The target is a DUF1064 domain-containing protein from Pseudomonadota. Its site is a stretch of β-sheet with an exposed edge, bordered by a helix and loops, and the binder is a nanobody. All structures and binding outcomes here come from computer prediction, not from measurement.

Target sequence: MAGFSRNSVEGKAASGRLALGRLKTGERNKTEQQYEAMLEDMRIAGDVLWYRFEGVKLRLADNTFYTPDFAVMLATGLMEMHEVKGFWQDDARVKIKVAAELYPFRFIAAVPRKKKDGGGWHVEVFE

Starting nanobody: EVQLVESGGGVVQPGGSLRLSCVASRIDVKHNWIAWYRQTPGNQRDWLATIRNARLLAYADSVKGRFTVSRDNAKNTVYLQMNSLRPEDTALYYCRDDDLGYWGQGTLVTVSS

Numbering runs sequentially along each chain, with no antibody scheme. In the starting model, CDR2 lies along the sheet edge, pairing its backbone with target W121 and V123. W33 in CDR1 rests on the sheet, and CDR3 reaches target R106. Each candidate is built on the baseline, the best design so far, and compared with it.

Assuming the binder acquires W33->L, R52->L and D98->L, the complex is predicted to be less stable. W33 hydrogen-bonds to target E80 and covers R106, I108 and V123; R52 lies against target M42 and bonds to the D47 backbone; D98 makes a backbone hydrogen bond to target R106. The triple variant has no reliable placement, and the blame cannot be divided. The starting design stays.

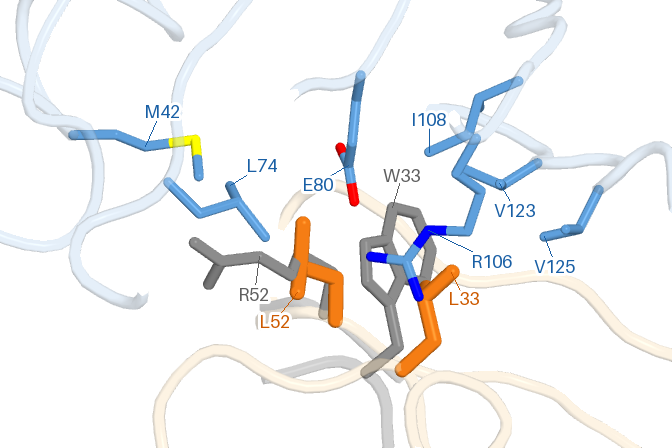
W33->L and R52->L near target M42, E80 and R106, with old side chains gray, new ones orange and target residues blue. Dashes in these pictures mark polar contacts in a single prediction; some don't hold up in repeat predictions, and the text doesn't count them.

The L56->V variant is assessed next, and its predicted binding is weaker than the baseline's. L56 sits between helix and sheet, against target Y35, M38, W121 and V123. With valine no convincing pose emerges, perhaps because the shorter, β-branched side chain cannot fill that hydrophobic recess. Leucine stays.

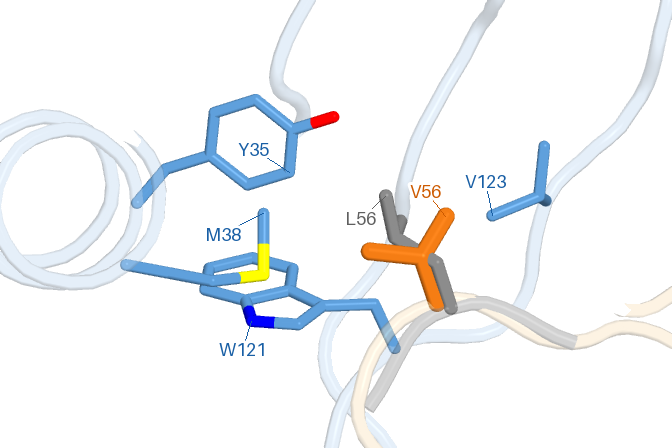
L56->V among target Y35, M38, W121 and V123.

The D98->M variant seems, in the prediction, to bind more strongly. The backbone hydrogen bond to target R106 goes, and methionine only grazes R106 and E127, while binder W33 gains contact with target V125. The benefit may come from removing a negative charge near E127, or from better seating of the tryptophan. This becomes the baseline.

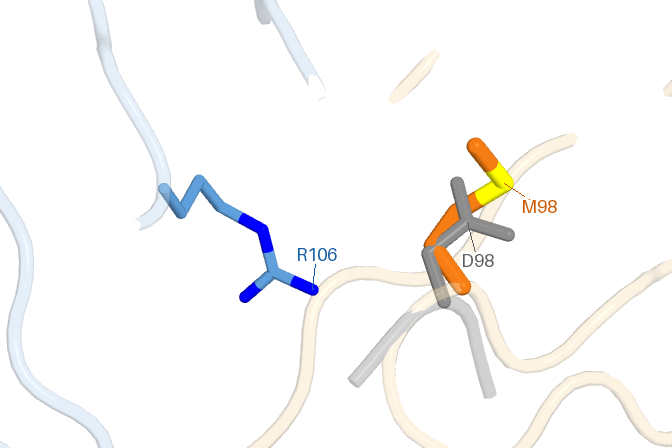
D98->M beside target R106.

With H31->S, A58->Y and Y59->F together, the modelled complex is much less stable. H31 skims the target around D47 and A75, A58 sits against target V123, and Y59 brushes target H122. The variant cannot be placed with confidence. A ring replacing a methyl group at 58 could crowd the sheet, though this candidate does not isolate that. All three are dropped.

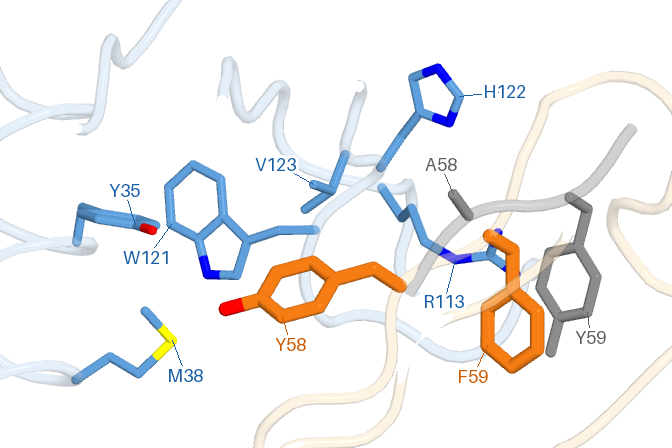
A58->Y and Y59->F near target W121, H122 and V123.

For H31->N alone, computed binding is weaker than the baseline's. The histidine has only glancing contacts with target G46, D47 and L74 through T76, yet asparagine leaves the pose uncertain. Such light contacts do not explain the loss. Histidine is retained.

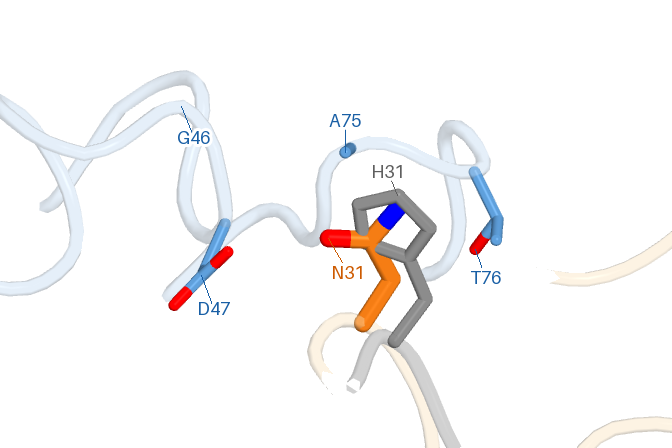
H31->N near target G46, D47, A75 and T76.

The A58->F variant appears to bind far less strongly in the model. Alanine fits against target V123, right beside the paired backbones, whereas phenylalanine gives no dependable pose. As with the earlier tyrosine, I suspect there is no room for a ring where the strands approach so closely. The change is discarded.

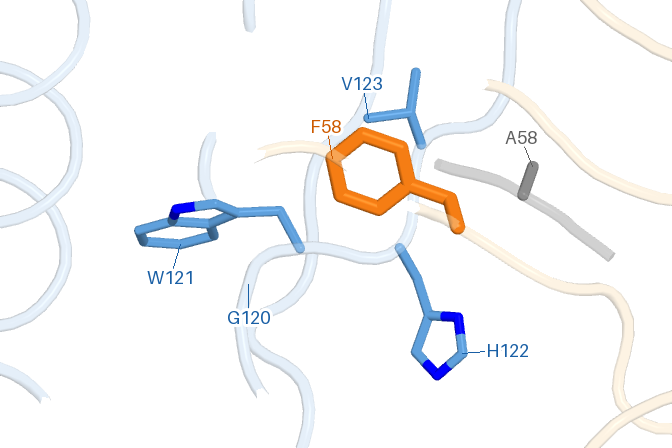
A58->F beside target G120, W121, H122 and V123.

If the binder takes R52->W, the complex is expected to be much less stable. In this baseline the arginine of CDR2 lies against target M42; with tryptophan the model finds no settled arrangement. A rigid, neutral ring may be a poor substitute for a flexible cation near the target's acidic D47 and E80. Arginine stays.

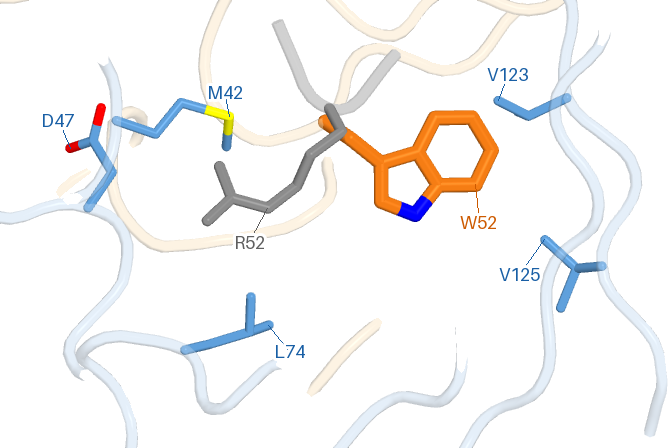
R52->W near target M42, D47 and L74.

Next is the variant with R55->E, L57->I and Y59->R, whose predicted binding is far weaker. R55 forms a salt bridge with target D41 and rests on M38 and G120, L57 pairs its backbone with target W121 and V123, and Y59 is peripheral. No trustworthy pose remains. Glutamate facing D41 should be repulsive, but either other change could contribute, and none is kept.

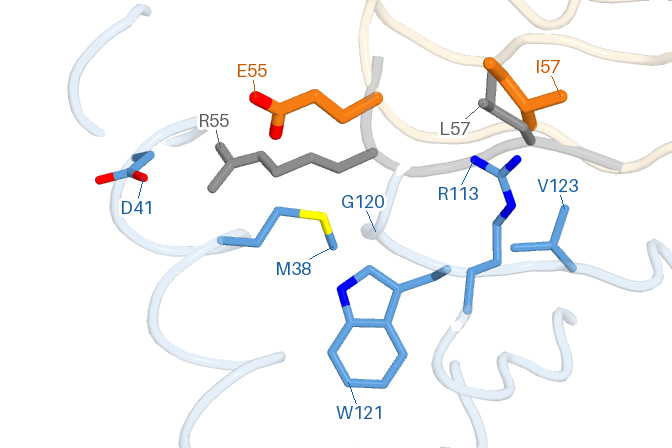
R55->E and L57->I near target D41, W121 and V123, laid onto the earlier design's pose.

W33->E seems to bind much less strongly, by the prediction. Tryptophan hydrogen-bonds to target E80 and spreads over R106, I108, V123 and V125. Glutamate yields no credible complex, plausibly because it uncovers that largely hydrophobic patch and brings a like charge toward E80. The baseline holds.

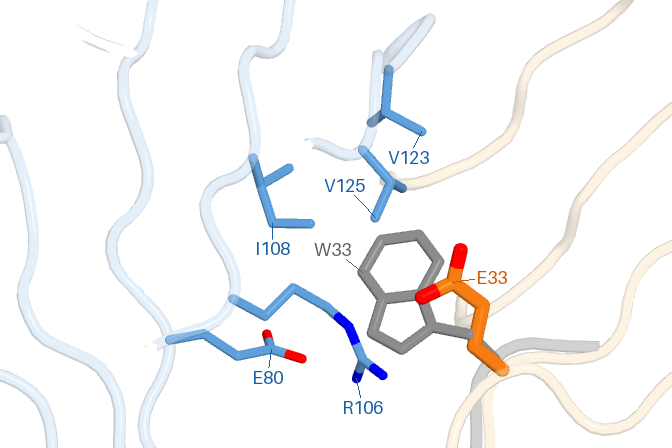
W33->E over target E80, R106, I108, V123 and V125, laid onto the earlier design's pose.

Given K30->S in CDR1, the complex is predicted to be more stable. Lysine only brushes target D47, and serine makes no persistent contact. The gains lie elsewhere: binder H31 settles against target D47, binder L57 meets target R113, and binder R96 forms a salt bridge with target E127. Trimming the lysine may let the nanobody seat itself slightly differently. S30 joins M98 in the baseline.

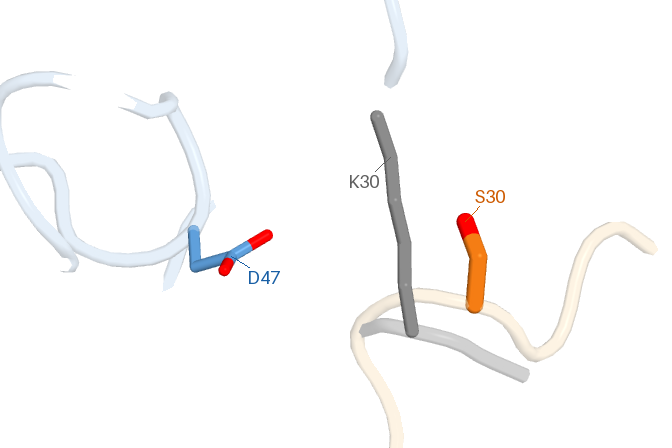
K30->S near target D47.

Here the candidate carries H31->L, R52->P and A58->V, and its modelled binding is far weaker. In the baseline, H31 hydrogen-bonds to target D47, R52 reaches the D47 backbone and M42, and A58 touches target V123. The variant has no well-defined pose. Lost hydrogen bonds, a proline constraining CDR2 and extra bulk at 58 are all possible causes. The set is rejected.

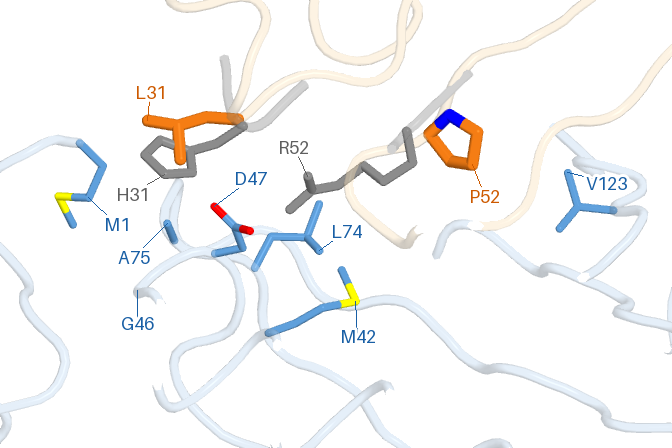
H31->L and R52->P near target M42, D47 and L74, laid onto the earlier design's pose.

The Y59->N variant looks, computationally, to bind much less strongly. Tyrosine makes only faint contact with target R113 and H122, yet asparagine leaves the binder without a reliable position. The contacts do not account for this; the ring might support the nanobody's own structure around CDR2. Tyrosine stays.

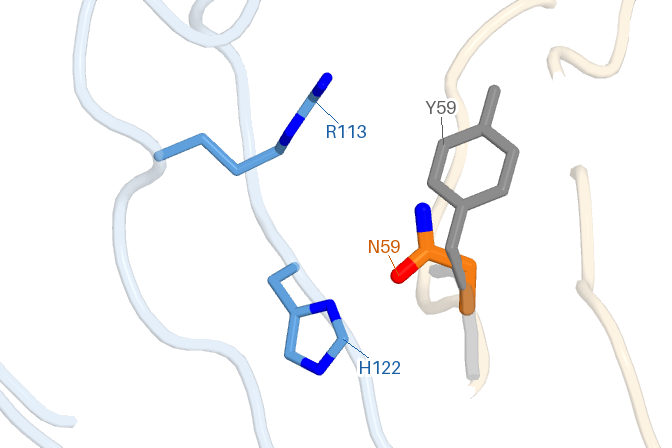
Y59->N near target R113 and H122, laid onto the earlier design's pose.

Supposing the binder receives H31->N, now alongside S30, the predicted complex is less stable. This time the pose holds, and asparagine both hydrogen-bonds to target D47 and lies against it, as histidine does. The contacts therefore offer no clear reason for the drop, and the baseline is unchanged.

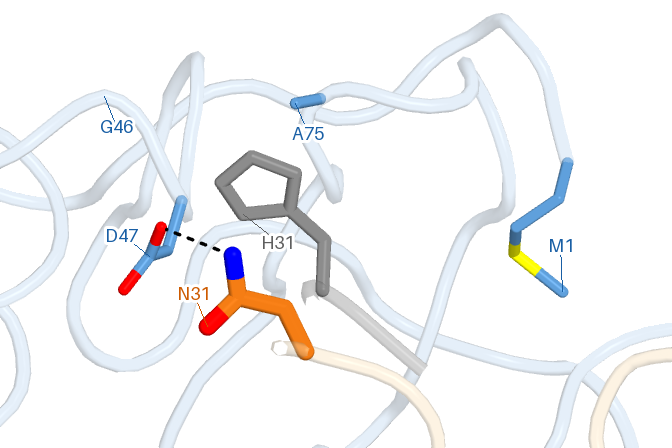
H31->N near target M1, G46, D47 and A75.

For the combination N32->L, R55->K and Y59->D, computed binding is far weaker. N32 just reaches target T76, R55 bridges to target D41, and Y59 skirts target R113 and H122. The model cannot settle on a pose. Lysine preserves the charge at 55, and losing Y59 is already costly with asparagine, so suspicion falls on 59, without proof. Nothing carries forward.

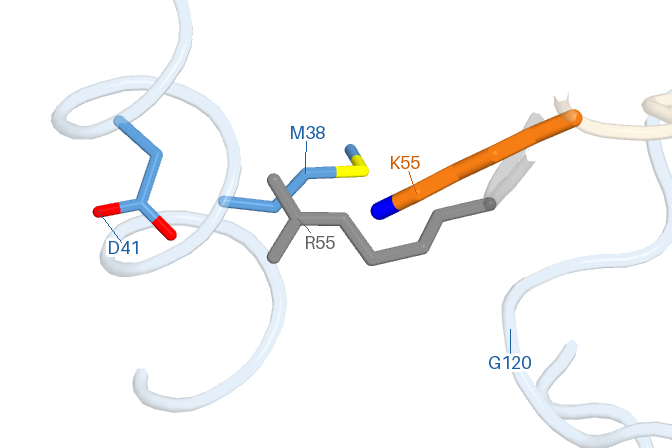
R55->K near target M38, D41 and G120, laid onto the earlier design's pose.

W33->L on its own appears to bind much less strongly in the prediction. The tryptophan's hydrogen bond to target E80 and its broad contact with R106, I108, V123 and V125 give way to an uncertain pose. Hydrophobicity alone seems insufficient, and leucine may lack the flat surface this patch needs. Tryptophan is retained.

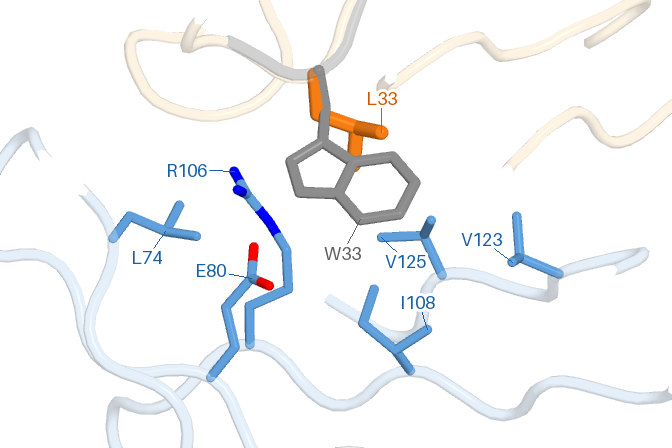
W33->L over target E80, R106, I108, V123 and V125, laid onto the earlier design's pose.

Should the binder acquire N53->V, the complex is expected to be much less stable. N53 has only marginal contact with target M42, but valine abolishes any clear placement. The interface gives little explanation. Asparagine often supports turn conformations that valine tolerates badly, so CDR2's shape may suffer. The change is dropped.

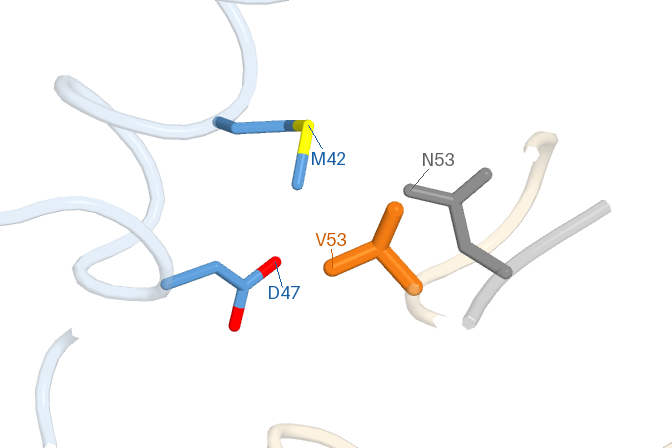
N53->V near target M42 and D47, laid onto the earlier design's pose.

The L57->M variant is examined next, and its predicted binding is weaker. Backbone pairing with target W121 and V123 survives, but side-chain contact with target R113 disappears. So do the hydrogen bond from binder H31 to target D47, the bridge from binder R96 to target E127, and binder M98's contact with target V125. Leucine may help set the angle of the whole nanobody, and it stays.

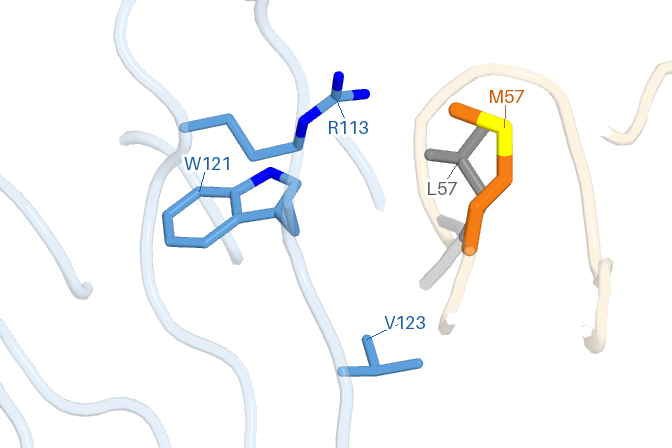
L57->M beside target R113, W121 and V123.

The variant with H31->N, W33->F and R55->H seems, in the model, to bind far more strongly. N31 lies against target D47 and hydrogen-bonds to its backbone. F33 still covers target R106, I108, V123 and V125 but gives up E80. H55 keeps target M38 and the backbone bond to W121, losing G120 and the D41 salt bridge. Meanwhile binder L56 loses contact with target M42, and binder R52 now rests on target L74 and forms a salt bridge with E80, despite approaching the positive R106.

Possibly the smaller ring at 33 opens E80 to the arginine. No change can be credited individually, however, and H31->N alone is unfavorable in both earlier predictions. All three enter the baseline.

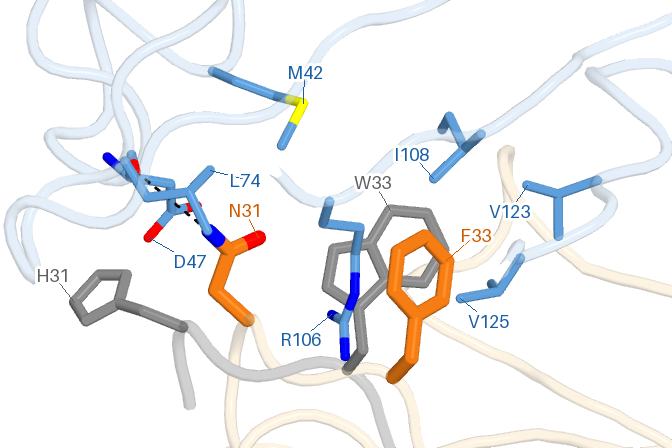
W33->F and H31->N near target D47, R106, I108, V123 and V125.

Assuming R52->Y, L57->M and D99->Y, the predicted complex is much less stable. R52 bridges to target E80, L57 leans on target R113, and D99 bridges to target R106 while sitting near the like charge of E80. No reliable pose survives. Removing both salt bridges is a plausible cause, but L57->M already carries a cost by itself. The baseline stands.

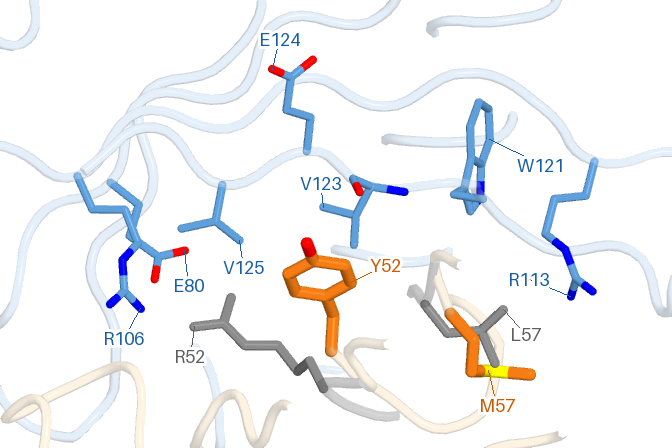
R52->Y and L57->M near target E80, R106, R113 and V123, laid onto the earlier design's pose.

The best design overall carries K30->S, H31->N, W33->F, R55->H and D98->M. It is predicted to bind far better than the start, with a confidently modelled interface.

Final nanobody: EVQLVESGGGVVQPGGSLRLSCVASRIDVSNNFIAWYRQTPGNQRDWLATIRNAHLLAYADSVKGRFTVSRDNAKNTVYLQMNSLRPEDTALYYCRDMDLGYWGQGTLVTVSS

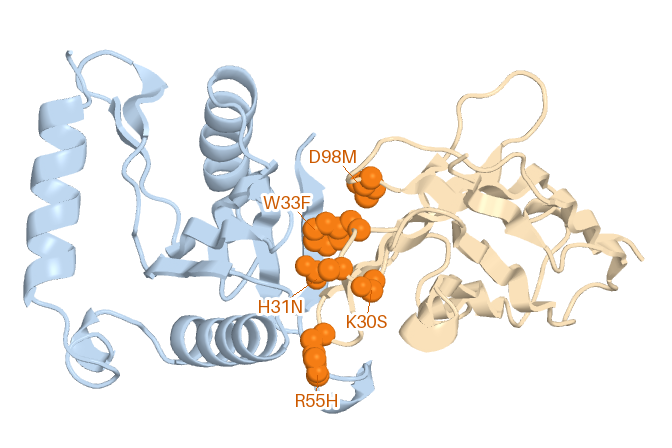
The whole final complex, target pale blue and binder pale orange, with side chains that differ from the start as orange spheres.

What the predictions favor against this target is a CDR2 backbone paired with target W121 and V123, backed by closely fitting side chains. That means leucine at binder 56 for the recess by target Y35 and M38, leucine at 57 against target R113, and a small alanine at 58. Binder 33 wants an aromatic ring over target R106, I108, V123 and V125; the best design uses phenylalanine, together with N31 at target D47 and H55 at target M38. Around this core, binder R52, R96 and D99 complement target E80, E127 and R106, respectively, while the bridge to target D41 appears dispensable. Serine is preferred to lysine at binder 30, and methionine to aspartate at 98.

The predictions argue against leucine or glutamate at binder 33, tryptophan at 52, valine at 56, methionine at 57 and bulk at 58. They also favor leaving binder N53 and Y59 alone, however little these residues touch the target.